# Interface edits in an antibody Fv against a response regulator receiver domain

The target was a response regulator receiver domain-containing protein from Alphaproteobacteria.

Target sequence: MASDQKGDGALAKRVLLIEDEPNIIEALSFILSRAGYTVHTHEDGTTAMDKIRNQRPDMILLDVMLPGRSGFDILRDLRADPGTSDLPVMMLTARGQAKDRALAEALGADQFMTKPFANDEVCAQVRAMIGA

Starting Fv, numbered sequentially along each chain: VH: QVQLVQSGAEVKKPGASVKVSCKASGYTITNHRINWMRQAPGQGLEWMGWIKTFGGKTTYADKFQGRVTFTLDTSISTAYMELSRLRSDDTAVYYCARGMKNDDEENYEKWGQGTLVTVSS VL: DVVMTQSPLSLPVTLGQPASISCRSSQSLVISEDTTSLHWYLQKPGQSPQLLIYLVSNRAWGVPDRFSGSGSGTDFTLKISRVEAEDVGVYYCMQLINMIMTFGQGTKLEIK

Predicted structure:
């Protein structure tokens, strides 16, 4: 796998973490930053689409449970907009029900992980989805 | 600047196959979906399906299921669409398209220039 | 299956005059309170299609303000307040639901 823009003096790929739990935000921001990604965070589901459009990330880590709007609602909106419909999305969710995984897949999520998860596993999947 | 460059025009006989290439350059090539569309003369745009640039997962429109195959060669950032058992009503311009992510640009969508495939006997 | 129907299919217009293109879907395109998945594309002669309007009424980057979109549910309109020579081409409405792109038949705009 090759990164067109990765390395000294190249632009880091940008990950937008849409999550409201401080411990998860801190852990994922730390480990993804150490992996060479630029991490932005956003906590409010009602303004998430504005953040996505303004930040133009290379991928989104999207928690299902957010203040305001659910992650499923946000996924629905971004897949219906040609400007965001191709964004790689990993859904992060509380302990998964089979129907939550099925719904995420039907709505067009690219990956799905249940909480609790190993932070190194999330980082590895981010790398698999958008490269180093 | 992200670009999608497609292979050149082709003339085919009924019953043959055609393989159209779509080469991408620029940011985030491996993390986008590539959509394929076609446009027959005097007709509208028709969606054929997509392929993910990571993992190679495909979805085909029902009309093309069994006749179309999307593939990807990530080593040269190129997607392919192969359509088999060609008939005259497959004459069309074929397009690839995907979302673009670039810190310097506002445009989130890019289409290839199109590939004319003519099927005639 | 969603069917997208445009009218007119051929639209000759005098330079500087307004133009209006209608698009009707067989099903509601409302996804959420803030999102209705109806978009417009312009295909200029010899070029590939390009996004013009997204989510009913939002102009894509670089699109002049003489273009506007409106509508709701199943009925949508693209308007050009004053047609210029560069506006010639085929206009398509498109819906993007479940990551499936469905286009209208197209409206060919010509200068008469």
């Amino acid at each position: 796998m090759a990164s067109d823009q990765k390395g000294d003096g190249a632009l880091a790929k940008r990950v937008l973490l849409i999550e409201d739990e401080p411990n998860i935000i801190e852990a994922l921001s730390f480990i993804l930053s150490r992996a060479g990604y630029t991490v932005h965070t956003h906590e409010d589901g009602t303004t998430a689409m504005d953040k996505i459009r303004n930040q133009r990330p290379d991928m989104i880590l999207l928690d299902v449970m957010l203040p305001g709007r659910s992650g499923f609602d946000i996924l629905r909106d971004l897949r219906a907009d040609p400007g965001t419909s191709d964004l790689p999305v990993m859904m992060l969710t509380a302990r998964g029900q089979a129907k939550d995984r099925a719904l995420a897949e039907a709505l067009g999520a690219d990956q799905f992980m249940t909480k609790p998860f190993a932070n190194d596993e999330v980082c590895a999947q981010v790398r698999a989805m958008i490269g180093a | 600047q992200v670009q999608l460059v497609q292979s050149g025009a082709e003339v085919k006989k009924p019953g043959a196959s055609v393989k159209v290439s779509c080469k991408a350059s620029g940011y985030t090539i491996t993390n986008h979906r590539i959509n394929w569309m076609r446009q027959a003369p005097g007709q509208g745009l028709e969606w054929m399906g997509w392929i993910k640039t990571f993992g190679g997962k495909t979805t085909y429109a029902d009309k093309f299921q069994g006749r179309v195959t999307f593939t990807l060669d990530t080593s040269i950032s190129t997607a392919y669409m192969e359509l088999s058992r060609l008939r005259s009503d497959d004459t069309a311009v074929y397009y690839c398209a995907r979302g673009m992510k670039n810190d310097d640009e506002e445009n989130y969508e890019k289409w290839g220039q199109g590939t004319l495939v003519t099927v005639s006997s | 299956d969603v069917v997208m129907t445009q009218s007119p299919l051929s639209l000759p217009v005098t330079l500087g005059q307004p133009a209006s293109i209608s698009c009707r879907s067989s099903q509601s395109l409302v996804i959420s309170e803030d999102t209705t998945s109806l978009h417009w594309y312009l295909q200029k002669p010899g070029q590939s299609p390009q996004l013009l309007i997204y989510l009913v009424s939002n102009r894509a980057w670089g699109v002049p303000d003489r273009f506007s979109g409106s509508g709701s549910g199943t009925d949508f309109t693209l308007k050009i307040s004053r047609v210029e020579a560069e506006d010639v081409g085929v206009y398509y409405c498109m819906q993007l639901i479940n990551m499936i792109m469905t286009f209208g038949q197209g409206t060919k705009l010509e200068i008469k």

All structures and binding effects here were computed, not measured in a lab.

## VH G99->K, VL H39->W and VL N98->Y

In the starting Fv, the first reference, the VH G99 backbone hydrogen-bonded to target D86. VL H39 bonded to the backbone of target A80 and rested on P82, while VL N98 grazed target A106. With all three replaced, contact was predicted to weaken sharply.

No reliable pose emerged. Crowding by the larger side chains was plausible, but no single edit could be blamed.

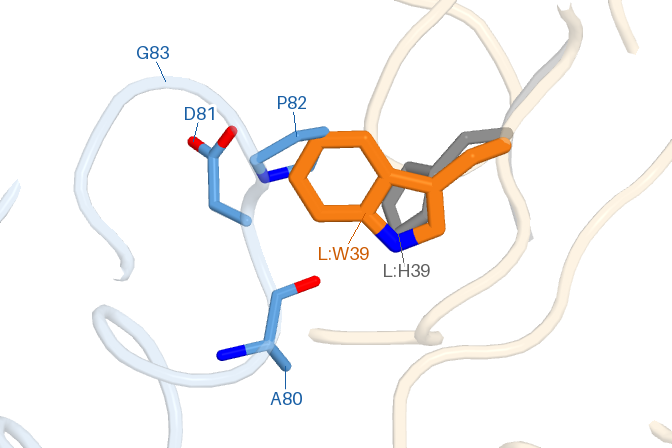
VL H39->W overlaid on the reference pose near target A80 and P82, with the old side chain gray, the new one orange and the target blue. Throughout, dashed lines are the polar contacts of just the one model drawn; a bond that most other predictions lack is treated as absent in the text.

## VL L96->Y

VL L96, in CDR-L3, packed against target A80 and P82. Predicted affinity with tyrosine turned out far lower.

The ring touched target P82 and S85 but left A80, suggesting that it was too large for leucine's place.

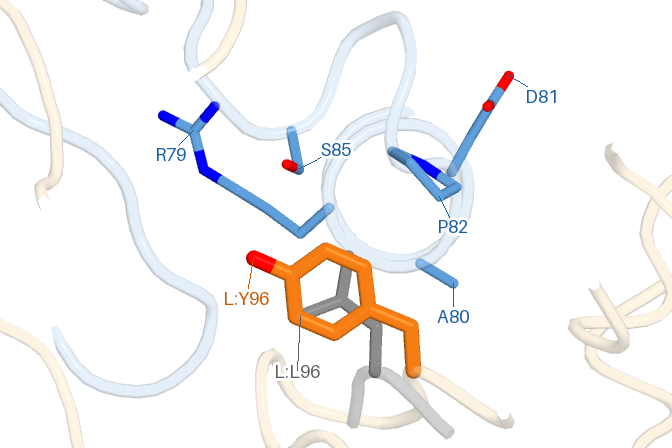
VL L96->Y beside target A80, P82 and S85.

## VH Y27->S

VH Y27, in CDR-H1, had no lasting contact with the target. Modelled binding with serine was about the same, and the reference stayed.

Serine made no steady contact either, which probably explained the tolerance. The salt bridge from VH D103 to target R14 disappeared at no evident cost.

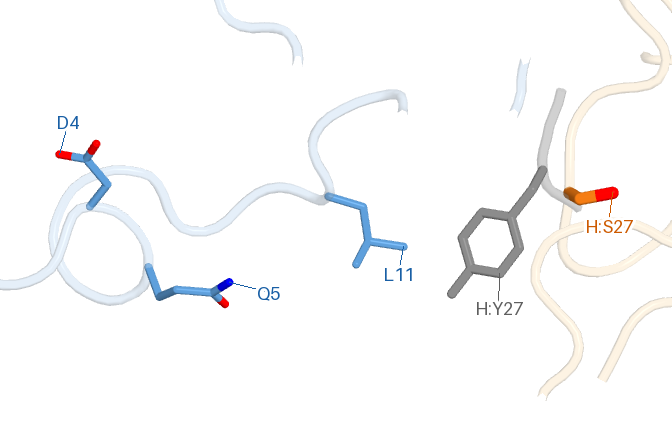
VH Y27->S with target D4, Q5 and L11.

## VH R33->N

VH R33, in CDR-H1, formed a salt bridge with target D110 but sat near the positive target R79. The mutant's predicted grip tightened, and it became the reference.

VH N33 lay against target D86 and made a backbone hydrogen bond to it. The pose shifted, bringing VH M100 onto target P82. Relief of repulsion may have helped in this setting, though VH K52 now approached target R79, so charge alone was an incomplete explanation.

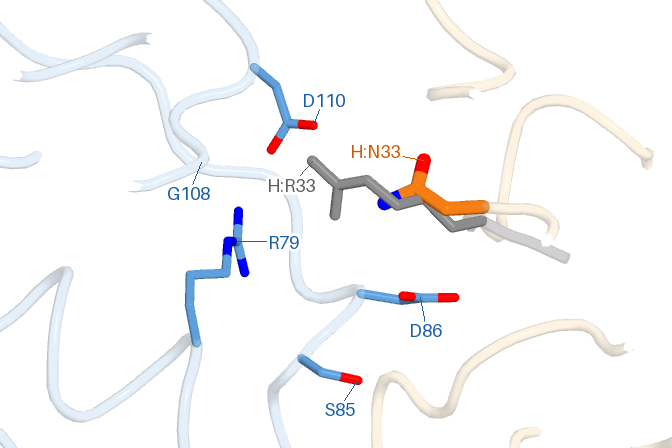
VH R33->N among target R79, D86 and D110.

## VH K52->A

VH K52, in CDR-H2, paired with target D110 and hydrogen-bonded to the backbone of target G108. Cutting it to alanine severely compromised computed affinity.

Alanine kept neither contact, and new hydrogen bonds elsewhere did not compensate. Lysine's reach and charge apparently outweighed any repulsion from target R79.

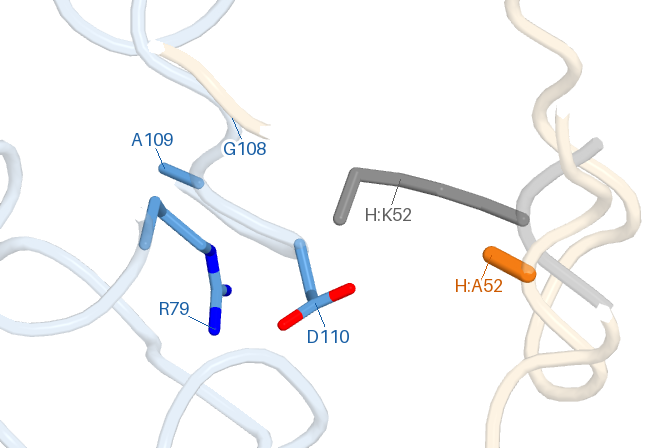
VH K52->A near target R79, G108 and D110.

## VL I31->L and VL L96->N

VL I31, in CDR-L1, lay against target R76, D77 and A80, while VL L96 covered target R79, A80 and P82. With both edits applied, contact was expected to weaken greatly.

The mutant could not be placed with confidence. Either the altered branching or the new polar group could have disturbed packing on this target helix.

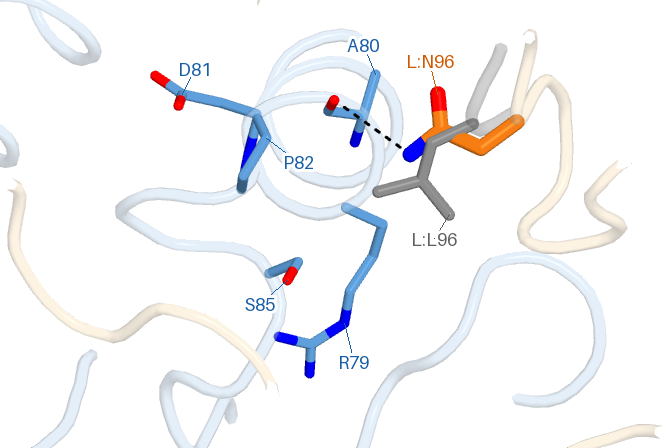
VL L96->N with target R79, A80 and P82.

## VH N102->R and VL L96->V

VH N102, in CDR-H3, touched target R56 and shared a backbone hydrogen bond with G83. VL L96 sat on target R79, A80 and P82. Predicted affinity came out much lower.

VH R102 kept the backbone bond and gained a salt bridge to target D81, but approached the positive R53. VL V96 only brushed target R79 and A80, and VL S37 lost its bond to that alanine. Lost packing, repulsion or both may have been responsible.

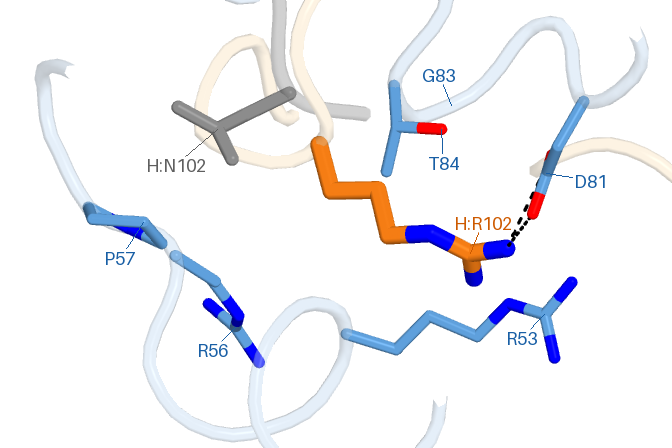
VH N102->R among target R53, R56, D81 and G83.

## VH K52->I, VH G99->R and VL L96->G

VH K52 held target D110, the VH G99 backbone bonded to target D86, and VL L96 packed around target A80. Computed binding after these edits was far weaker.

No trustworthy pose resulted. Removing a salt bridge and a packing side chain while adding bulk at a glycine offered several possible causes.

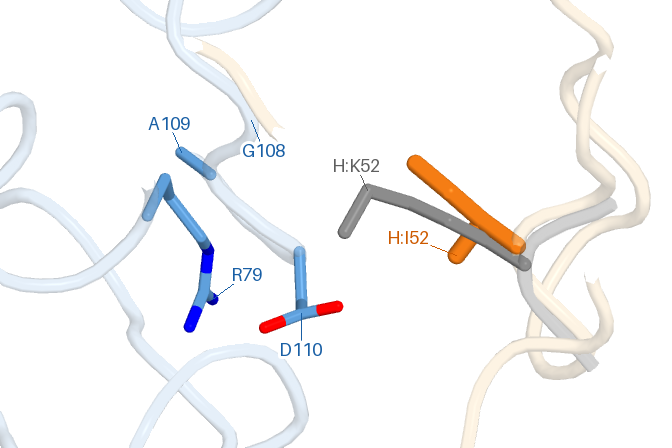
VH K52->I overlaid on the reference pose near target G108 and D110.

## VL L96->N

This time VL L96, against target R79, A80 and P82, became asparagine on its own. The modelled grip loosened drastically.

The pose was again uncertain. Asparagine is close to leucine in size, so the patch probably needed a nonpolar partner. This edit sufficed to account for the earlier double mutant, leaving the effect of VL I31->L unknown.

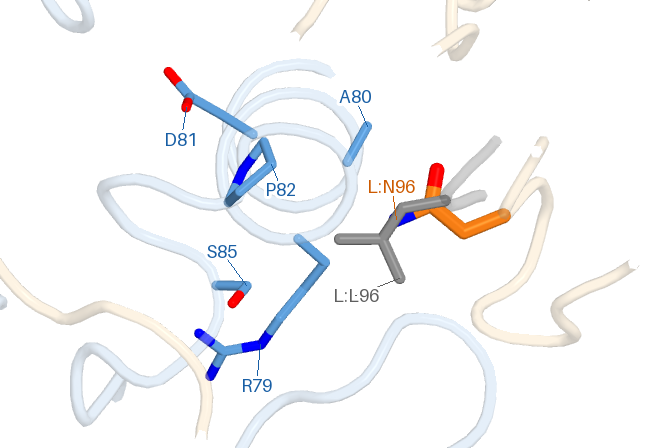
VL L96->N facing target R79, A80 and P82.

## VL I31->G, VL S32->M and VL N98->E

VL I31 leaned on the target helix around D77, VL S32 hydrogen-bonded to that aspartate, and VL N98 skimmed target R76, R79, A106 and L107. Together the edits heavily compromised predicted affinity.

There was no dependable pose to inspect. Glycine offers little packing and methionine lacks serine's hydroxyl, so CDR-L1 may have lost its hold, although the glutamate could also have contributed.

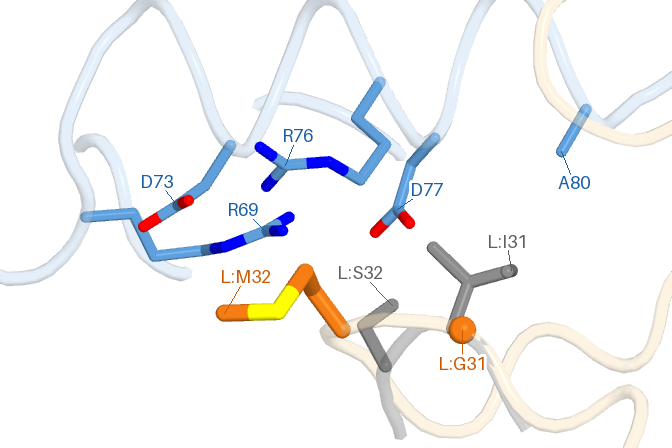
VL S32->M and VL I31->G near target R76, D77 and A80.

## VH T30->N, VH K101->R and VL Y54->R

VH T30 made no steady contact, VH K101 in CDR-H3 lay on target D86 and P88, and framework residue VL Y54 touched target P82. With these edits, contact was predicted to strengthen, and all three entered the reference.

VL R54 formed a salt bridge with target D81 despite nearby R53, and packed against P82 and G83. VH R101 added target L87 to its contacts, VH H32 bonded to target D86, and VH N30 stayed unengaged. The arginines plausibly suited this acidic loop, but neither was tested alone.

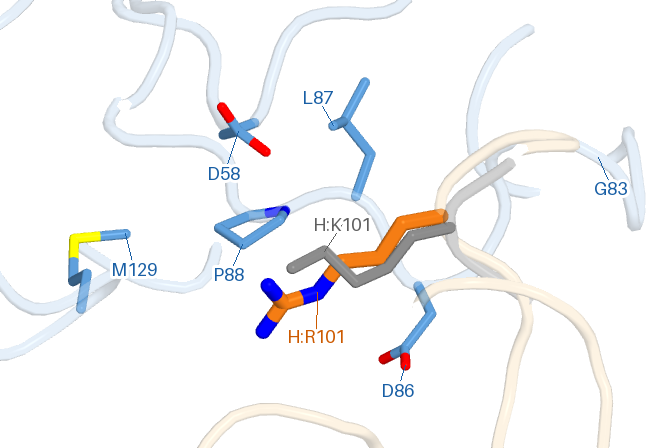
VH K101->R beside target D86, L87 and P88.

## VH D104->P, VH N107->I and VL R54->Y

VH D104 formed a salt bridge with target R56, as VL R54 did with target D81. VH N107 had no stable target partner. Computed affinity turned out far lower.

None of the new residues held on to the target, the pose moved, and VH N33 lost contacts with target D86. Losing both salt bridges probably mattered, and proline may also have reshaped CDR-H3.

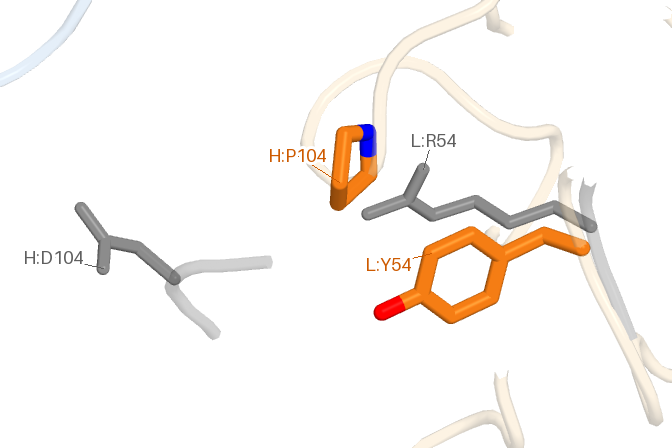
VL R54->Y and VH D104->P, with the reference overlaid on the new pose and no target residue near enough to draw.

## VL L55->W

VL L55, in CDR-L2, rested against target D81. Predicted binding with tryptophan was much weaker.

No convincing pose was found. The indole was probably too bulky for the space beside the target loop.

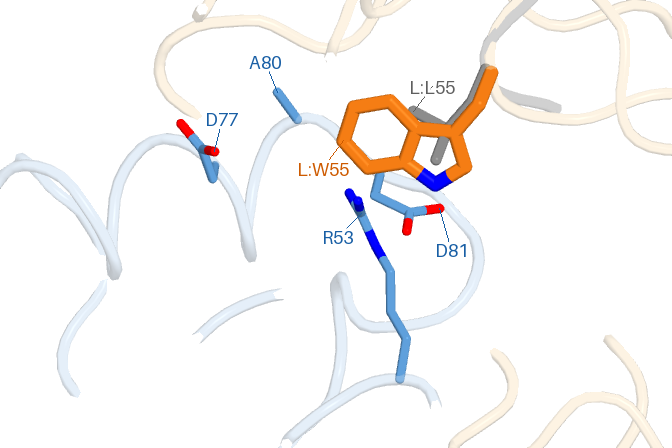
VL L55->W overlaid on the reference pose near target R53, D77 and D81.

## VH N33->R and VL I31->N

VH N33 hydrogen-bonded to and packed against target D86, while VL I31 touched target R76, D77 and A80. The mutant's predicted grip tightened, and both edits were kept.

VL N31 hydrogen-bonded to target D77 and the R76 backbone. VH R33 kept the backbone bond to target D86 and again sat near R79. The new VL bonds may have driven the gain, since asparagine had earlier outperformed arginine at VH 33. However, the edits were not separated, and arginine's surroundings had changed.

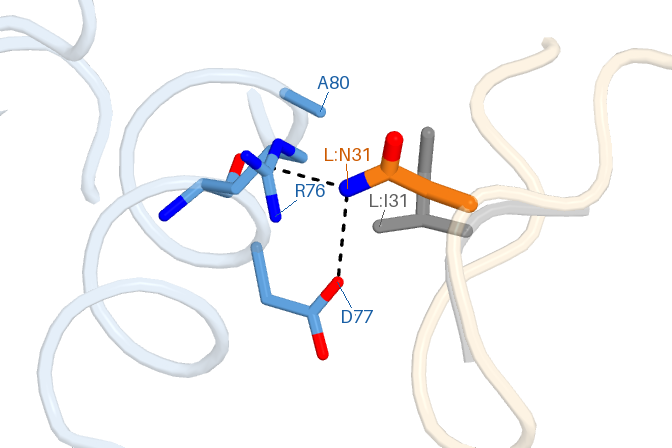
VL I31->N against target R76, D77 and A80.

## The resulting Fv

That last mutant ranked best overall, with predicted binding far stronger than the start. It carried VH T30->N, VH K101->R, VL I31->N and VL Y54->R, with VH 33 back at its original arginine.

Final sequence: VH: QVQLVQSGAEVKKPGASVKVSCKASGYTINNHRINWMRQAPGQGLEWMGWIKTFGGKTTYADKFQGRVTFTLDTSISTAYMELSRLRSDDTAVYYCARGMRNDDEENYEKWGQGTLVTVSS VL: DVVMTQSPLSLPVTLGQPASISCRSSQSLVNSEDTTSLHWYLQKPGQSPQLLIRLVSNRAWGVPDRFSGSGSGTDFTLKISRVEAEDVGVYYCMQLINMIMTFGQGTKLEIK

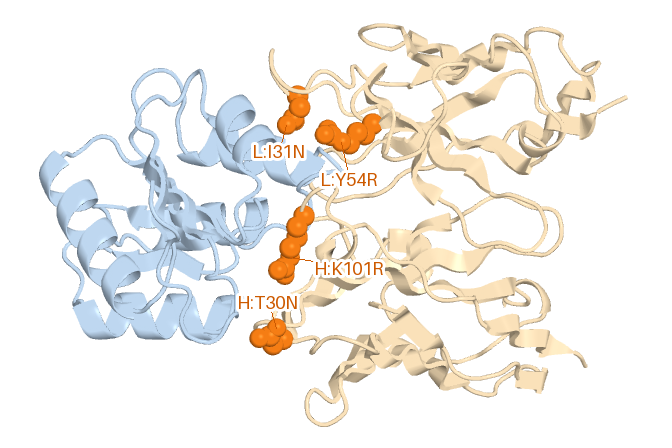
The final complex, with the target pale blue, the Fv pale orange and side chains that differ from the start as orange spheres.

## What this target wants

The predictions favored a binder that followed the target's helix and loop from R76 to P88. Single edits gave the clearest support for leucine at VL 96 against target A80 and P82, leucine at VL 55 beside target D81, and lysine at VH 52 reaching target D110.

Combined edits favored small hydrogen-bonding residues at VL 31 and 32 for target D77, arginines at VL 54 and VH 101 for target D81 and D86, and an acid at VH 104 for target R56. The preference at VH 33 remained unsettled.

The predictions argued against aromatic bulk at VL 55 or 96, a polar residue at VL 96, and trimming VH K52. Less directly, they also disfavored shrinking VL L96 or enlarging VH G99 and VL H39.